# Tuning a nanobody against a DUF4926 domain protein from Spirosoma telluris

The target, a DUF4926 domain-containing protein from *Spirosoma telluris*: MEKSLQLLDIVALLSELPDEKLSIGQVGTIVEELADNVYEVEFADSKGRTLTTCAVEAKDLLKLTHELAV

The starting nanobody: QVQLQESGGGLVQPGGSLRLSCAASGFTSSIILMRWYRQAPGEEREFVAFIVIGDGTTNYADSVKGRFTISRDNGKNTLYLQMNSLKPEDTAVYFCVAATPSLTDSWGQGTQVTVSS

Computed backbone of the complex, before any changes:
């Protein structure tokens, strides 16, 4: 059973999505669960605030655990 | 802001090795994932490898798997890419990229790697 993905999780993309111009390692935020194992993910590009939102299957997402350190 | 400074690029013969470094400064505690990308002339930018800060999970492009190793120095906020068994196809500008929770990527300037006989 895979790790559970949840709204507002930070994730990394594990597959190329060339139609969306997204590549492996791009980081996004889950903004909606669309179906079992399908999530709407919001990505931003590296040059600014161009946001791309697209449906991604859970198998193509890696949940990131992060801790802010002072 | 996070600032990234790459080094270690150069000219090497096929079969040779190089080690790239990327020194991170600024708000480095906000970095959650670091990546290497590369871009050959006239080509789209290509993913090479990433490492997740915190748990150390790594991922590699199939074209470099087994030859390249991404790592980091926990004490110095330095990302490394050890490149072995280099091929002419590895010729590119290599970029270090850091991601933060704000989803704004920080990019280094790039370092040229040239593999030629």
């Amino acid at each position: 059973m895979e790790k559970s993905l949840q709204l507002l999780d930070i994730v990394a993309l594990l597959s190329e999505l060339p139609d969306e111009k997204l590549s492996i390692g791009q980081v996004g935020t889950i903004v909606e669960e669309l179906a079992d194992n399908v999530y709407e993910v919001e990505f931003a590009d590296s040059k600014g605030r161009t946001l791309t939102t697209c449906a991604v299957e859970a198998k193509d997402l890696l949940k990131l655990t992060h801790e802010l350190a002072v | 802001q996070v600032q990234l400074q790459e080094s270690g690029g150069g000219l090497v013969q096929p079969g040779g090795s190089l080690r790239l470094s990327c020194a991170a400064s600024g708000f480095t505690s906000s970095i959650i994932l670091m990546r290497w990308y590369r871009q050959a002339p006239g080509e789209e930018r290509e993913f090479v490898a990433f490492i997740v800060i915190g748990d150390g999970t790594t991922n590699y492009a199939d074209s470099v798997k087994g030859r390249f190793t991404i790592s980091r120095d926990n004490g110095k906020n330095t990302l490394y890419l050890q490149m072995n068994s280099l091929k002419p196809e590895d010729t590119a500008v290599y970029f270090c990229v850091a991601a933060t929770p704000s989803l704004t990527d920080s990019w280094g300037q790039g370092t040229q790697v040239t593999v030629s006989s």

The site centres on a target strand carrying Gly25, Gln26, Val27 and Gly28, with Leu14, Ile24, Leu62 and Leu64 adding hydrophobic surface. The nanobody initially covers it with all three CDRs and with framework residues Tyr37 and Phe47. Numbering is sequential along each chain, rather than by an antibody scheme.

All structures and outcomes here are computed, not measured, with each effect drawn from comparing predicted interfaces. Each design is built on the best one so far, the baseline, and judged against it.

## Arg35→Ile and Asp105→Arg

With Arg35→Ile in CDR1 and Asp105→Arg in CDR3, predicted binding improves over the start. Arg35 packs on the target's Gly25 and hydrogen bonds to its backbone; isoleucine keeps only the packing. Asp105 merely grazes target Ser46, whereas the longer Arg105 hydrogen bonds to Gln26 and the Gly25 backbone, so that backbone in effect changes partners. The binder's Leu33 trades target Leu64 for Gly25, and its Tyr37 loses a hydrogen bond to Ser23. The credit cannot be divided, and both mutations enter the baseline.

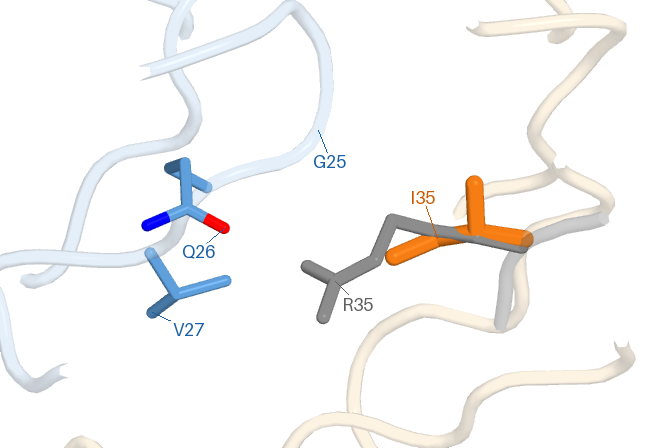
Arg35→Ile beside target Gly25, Gln26 and Val27, with the old side chain in gray, the new one in orange and the target's residues in blue. In every panel, a dashed line is a polar contact in that particular model; only those that persist from model to model count as bonds in the text.

## Leu33→Gly and Ile53→Leu

On this prediction, Leu33→Gly in CDR1 with Ile53→Leu in CDR2 would make binding far weaker. Leu33 rests on target Gly25 in the baseline, while Ile53 has no consistent partner. The variant cannot be placed reliably on the target. Removing a packing side chain is a plausible cause, though Leu53 may contribute, and both are dropped.

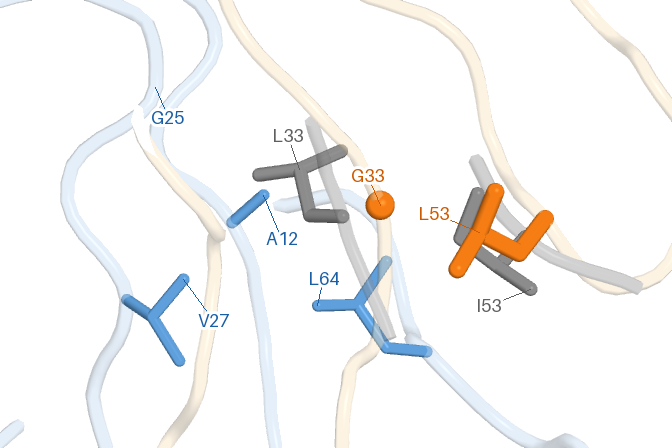
Leu33→Gly and Ile53→Leu laid onto the baseline pose, with target Ala12, Gly25, Val27 and Leu64.

## Asp55→Asn

The Asp55→Asn variant, altered in CDR2, is predicted to bind more weakly than the baseline. Neither side chain holds a steady contact with the target, and the binder's Leu33 simply moves from Gly25 back to Leu64. The amide keeps aspartate's shape without its charge, which hints that charge matters, but the contacts do not explain the loss. Asp55 stays.

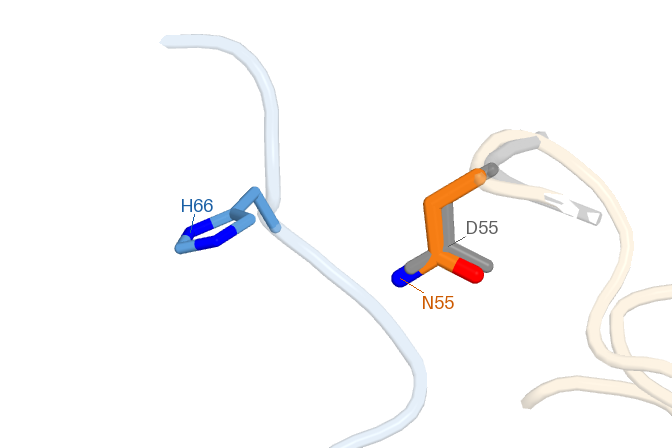
Asp55→Asn near target His66.

## Leu33→Gly and Ile35→Leu

For Leu33→Gly with Ile35→Leu, the computed verdict is a severely impaired binder. Both CDR1 residues pack on target Gly25 in the baseline, and the variant has no dependable pose. Glycine exposes a flat piece of backbone, so a close fit may suffer when one covering side chain disappears and the other branches differently. Neither mutation is kept.

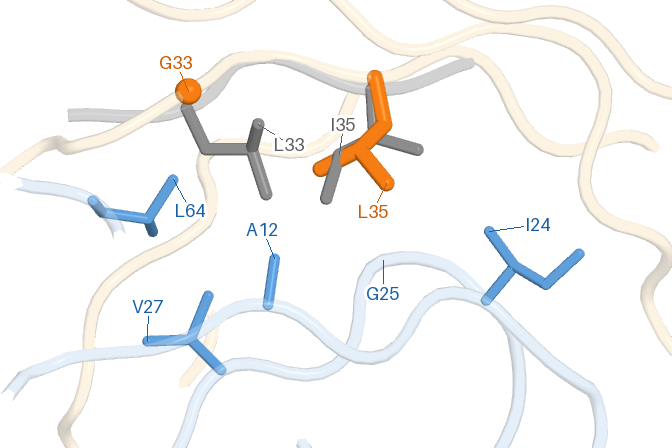
Leu33→Gly and Ile35→Leu superposed on the baseline pose, with target Ala12, Ile24, Gly25, Val27 and Leu64.

## Ser29→Arg and Ile35→Leu

Modified through Ser29→Arg and Ile35→Leu, the binder's predicted affinity falls steeply. Ser29 only brushes target Ala69, while Ile35 covers Gly25, and again no trustworthy pose emerges. Leu35 is common to this design and the previous one, which casts suspicion on it, although it is never tested alone. The baseline stands.

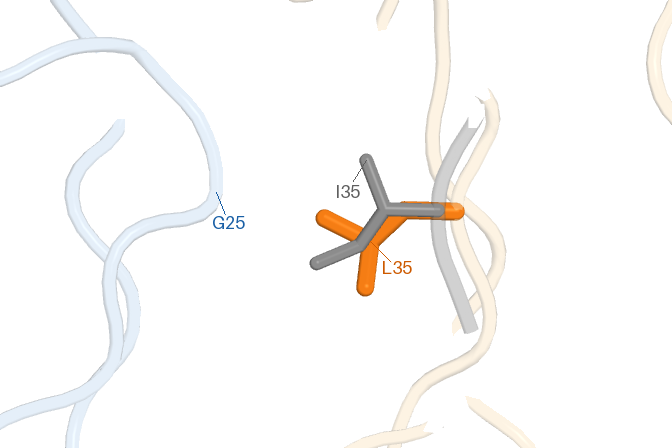
Ile35→Leu against target Gly25.

## Asp55→Thr

Asp55→Thr probably impairs binding, according to the model. Threonine makes a glancing contact with target His66, where aspartate has no steady partner. The binder's Thr104 gains packing on Lys47 and its Arg105 a backbone-to-backbone hydrogen bond with Ser46, while Leu33 leaves Gly25. These shifts do not account for the decline, but another neutral residue has fared worse than aspartate, which is retained.

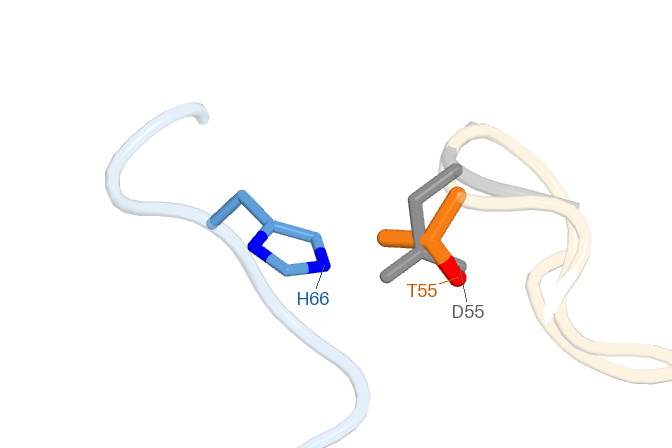
Asp55→Thr beside target His66.

## Phe50→Leu

With Phe50→Leu in CDR2, modelled binding improves relative to the baseline. The phenyl ring packs on target Leu14, Ile24, Gly25 and Leu62, whereas leucine only skims Leu14, Ile24 and Leu62. Its neighbours take up the slack: the binder's Val52 gains Leu62, Asn59 gains Leu14, and Leu33 exchanges Gly25 for Leu64. A smaller hydrophobic residue may let the whole face settle better than the rigid ring allows. Leu50 joins the baseline.

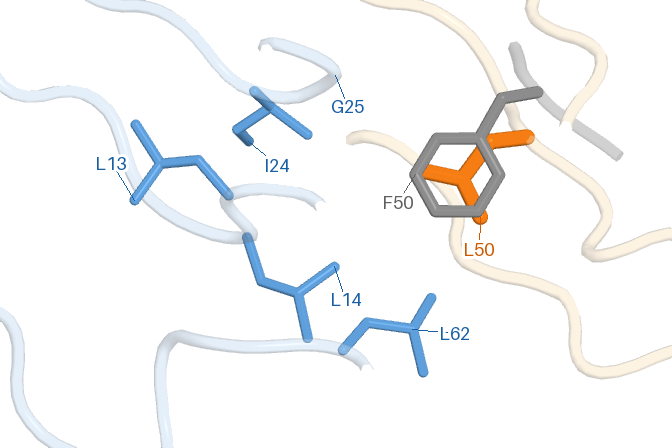
Phe50→Leu among target Leu13, Leu14, Ile24, Gly25 and Leu62.

## Phe27→Met and Ser102→Ala

On this prediction, Phe27→Met with Ser102→Ala would leave binding about the same. The binder's position 27, in CDR1, has no regular target contact with either residue. In CDR3, alanine grazes target Gly48 just as serine does, suggesting that the hydroxyl adds little. Neither is carried forward.

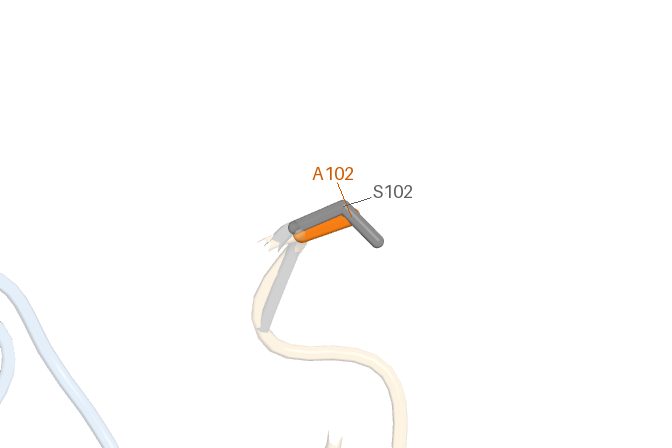
Ser102→Ala, with no target residue close enough to be drawn.

## Ile35→Asn and Arg105→Gln

The variant carrying Ile35→Asn and Arg105→Gln has weaker predicted binding than the baseline. Asn35 replaces packing on target Gly25 with a hydrogen bond to its backbone. Arg105 by now packs on Gln26, Val27 and Ser46, hydrogen bonds to Gln26 and makes a backbone-to-backbone bond with Ser46. The shorter glutamine keeps the Val27 and Ser46 contacts but loses Gln26, and the binder's Trp107 loses its hydrogen bond to Ser46. The new polar contact seems not to repay these losses, and the pair is dropped.

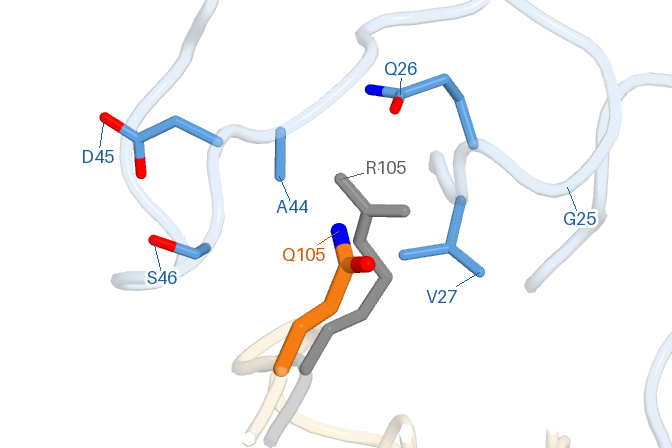
Arg105→Gln with target Gly25, Gln26, Val27, Ala44, Asp45 and Ser46.

## Ile35→Phe and Val52→Leu

For Ile35→Phe with Val52→Leu, the predicted verdict is a much poorer binder. In the baseline, Ile35 sits on target Gly25 and Val52 on Leu62 and Leu64; the variant finds no convincing pose. Both mutations add bulk where the surfaces already meet, so crowding is a reasonable guess, though either could be responsible. Both are discarded.

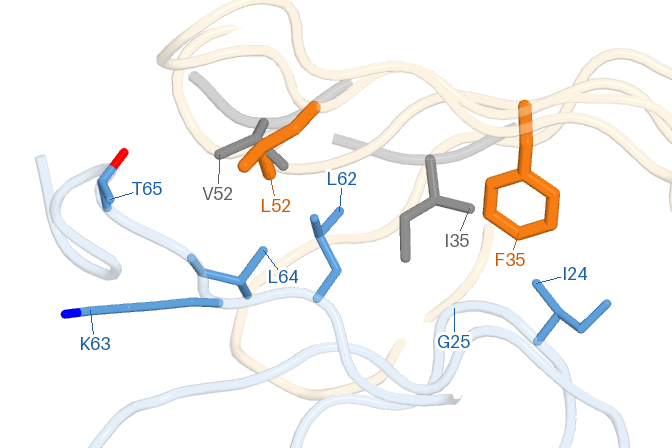
Val52→Leu and Ile35→Phe with target Ile24, Gly25, Leu62, Lys63, Leu64 and Thr65.

## Asp55→Gln

With Asp55→Gln as the only mutation, computed affinity drops sharply. In the present baseline, Asp55 forms a salt bridge with the target's Lys3. Neutral glutamine cannot, and just brushes Lys63. A preference for negative charge fits asparagine, threonine and glutamine alike, although the bridge is not seen in the baseline used for the first two. Asp55 remains.

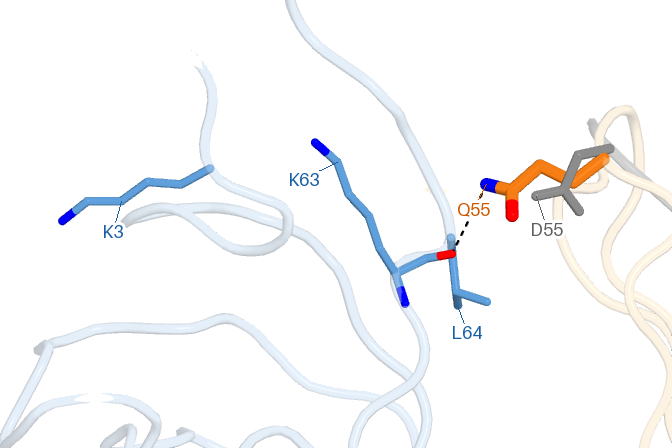
Asp55→Gln near target Lys3, Lys63 and Leu64.

## Ser102→Thr and Arg105→Asn

Ser102→Thr with Arg105→Asn is expected to impair binding badly. Thr102 loses serine's faint touch on target Gly48, and Asn105 keeps none of arginine's contacts with Gln26, Val27 and Ser46. The binder's Leu103 also comes off Gly28 and Ala44, and Thr104 off Lys47. Much of CDR3 thus lets go, perhaps for want of arginine's reach, perhaps because branched threonine alters the loop. The baseline is unchanged.

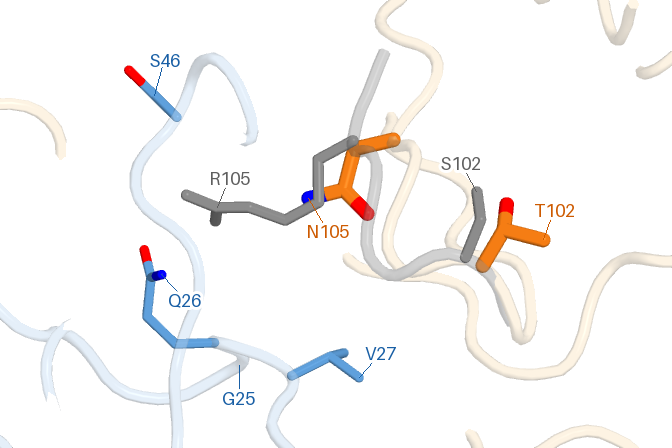
Arg105→Asn and Ser102→Thr with target Gly25, Gln26, Val27 and Ser46.

## Thr57→Asn and Ser102→Gly

With Thr57→Asn in CDR2 and Ser102→Gly in CDR3, predicted binding deteriorates greatly. The original residues only graze target Leu62 and Gly48, respectively, yet the variant cannot be positioned with confidence. Such light contacts do not explain it; glycine might loosen CDR3, but that is conjecture. Neither mutation is kept.

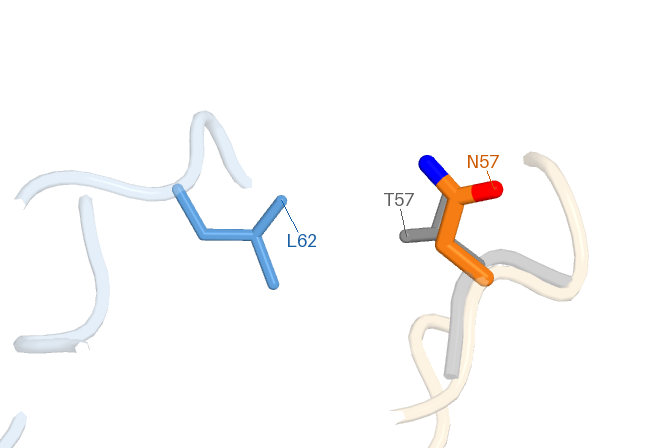
Thr57→Asn beside target Leu62.

## Asn59→Lys

On this prediction, Asn59→Lys in CDR2 would make no real difference to binding. Both residues pack on target Leu14, lysine presumably through its aliphatic stem, and the added charge finds no partner. Asn59 stays.

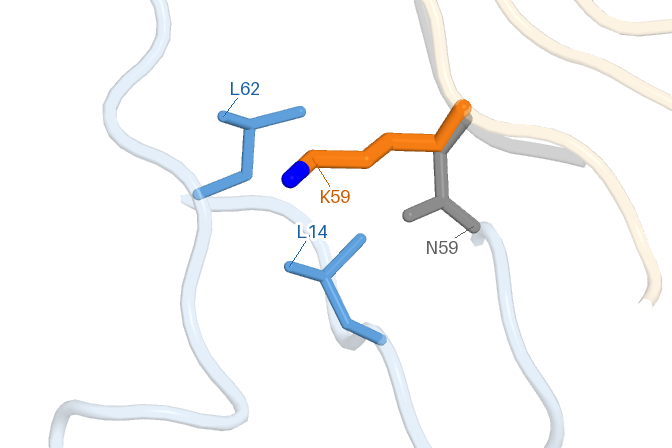
Asn59→Lys with target Leu14 and Leu62.

## Gly54→Ala and Pro101→Asp

The Gly54→Ala and Pro101→Asp variant is predicted to bind more strongly than the baseline. In CDR2, alanine's methyl lightly touches target Leu64 and His66, where glycine has no steady contact. In CDR3, aspartate skims Ile10 just as proline does. The binder's Leu103 loses Gly28, and Trp107 its hydrogen bond to Ser46. The contacts hardly explain the gain, which may instead reflect loop conformation, since replacing glycine or proline changes backbone freedom. Both mutations enter the baseline, with no way to separate their effects.

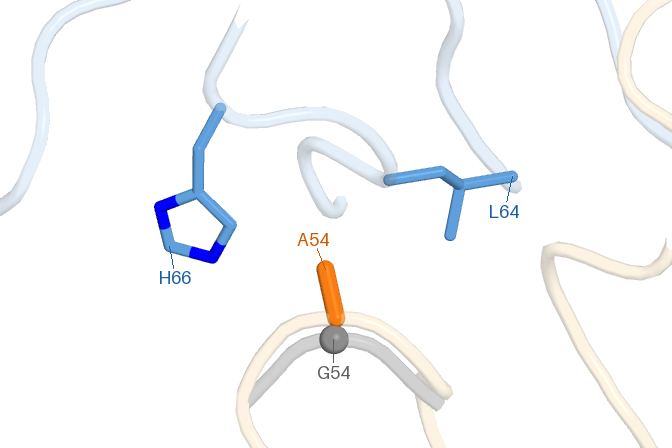
Gly54→Ala beside target Leu64 and His66.

## Leu33→Ile and Arg105→Asp

For Leu33→Ile with Arg105→Asp, the modelled verdict is a greatly impaired binder. Isoleucine still packs on target Leu64, and aspartate keeps both the packing and the backbone hydrogen bond that Arg105 now makes with Ser46. The binder's Thr57 gains Leu62, while Leu103 loses Val27. This seems too little for so large a fall. A negative charge near the target's Asp45 may be unwelcome, but Ile33 could share the blame. Both are dropped.

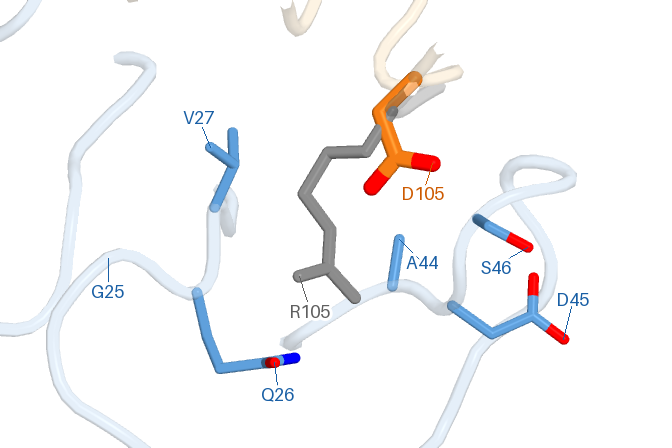
Arg105→Asp with target Gly25, Gln26, Val27, Ala44, Asp45 and Ser46.

## Leu33→Gly

When Leu33→Gly is the sole mutation, predicted affinity falls. Leucine packs on target Leu64, whereas glycine holds no steady contact, and the binder's Leu103 again loses Val27. Leu33 may therefore both cover hydrophobic surface and support CDR3. The loss is milder than in the earlier Gly33 pairs, though the baseline also differs. Leu33 stays.

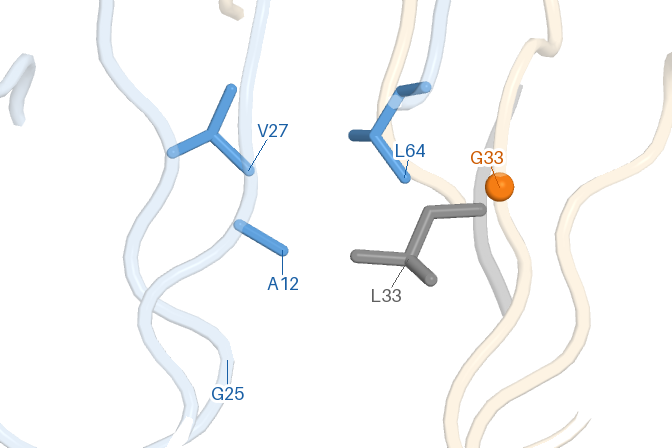
Leu33→Gly with target Ala12, Gly25, Val27 and Leu64.

## The final design

The best design overall carries Arg35→Ile, Phe50→Leu, Gly54→Ala, Pro101→Asp and Asp105→Arg. It is predicted to bind far better than the start, with a confidently modelled interface.

Its sequence: QVQLQESGGGLVQPGGSLRLSCAASGFTSSIILMIWYRQAPGEEREFVALIVIADGTTNYADSVKGRFTISRDNGKNTLYLQMNSLKPEDTAVYFCVAATDSLTRSWGQGTQVTVSS

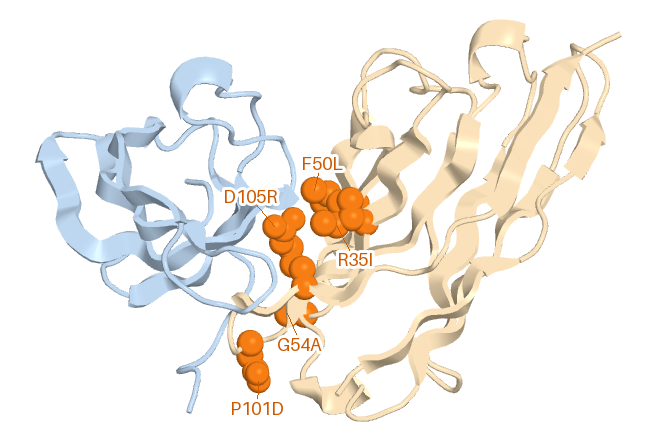
The whole final complex, with the target in pale blue, the binder in pale orange and the side chains that differ from the start as orange spheres.

## What this target wants from a binder

The predictions favor a close-fitting hydrophobic centre of moderate bulk. The binder's Ile32, Leu33 and Val52 cover target Leu64, with Val52 also on Leu62; Ile35 covers Gly25; and Leu103 lies on Ile10, Val27 and Ala44. In the framework, Phe47 packs on target Ile24 and Tyr37 hydrogen bonds to its backbone. Leucine is preferred to phenylalanine at binder position 50, while asparagine and lysine serve about equally at 59, against Leu14.

Around that centre, they favor aspartate at binder position 55, which finally forms a salt bridge with target Lys3 and a hydrogen bond with His66. They also favor arginine at 105, against Ser46, with Thr104 alongside on Lys47, although Arg105 is only ever changed together with another residue. Ala54 and Asp101 are supported as a pair.

The clearest things to avoid, on these predictions, are a neutral residue at 55 and glycine at 33, since both are tested alone. Paired mutations also argue, less directly, against leucine, asparagine or phenylalanine at 35, leucine at 52, threonine or glycine at 102, and shorter polar or acidic side chains at 105.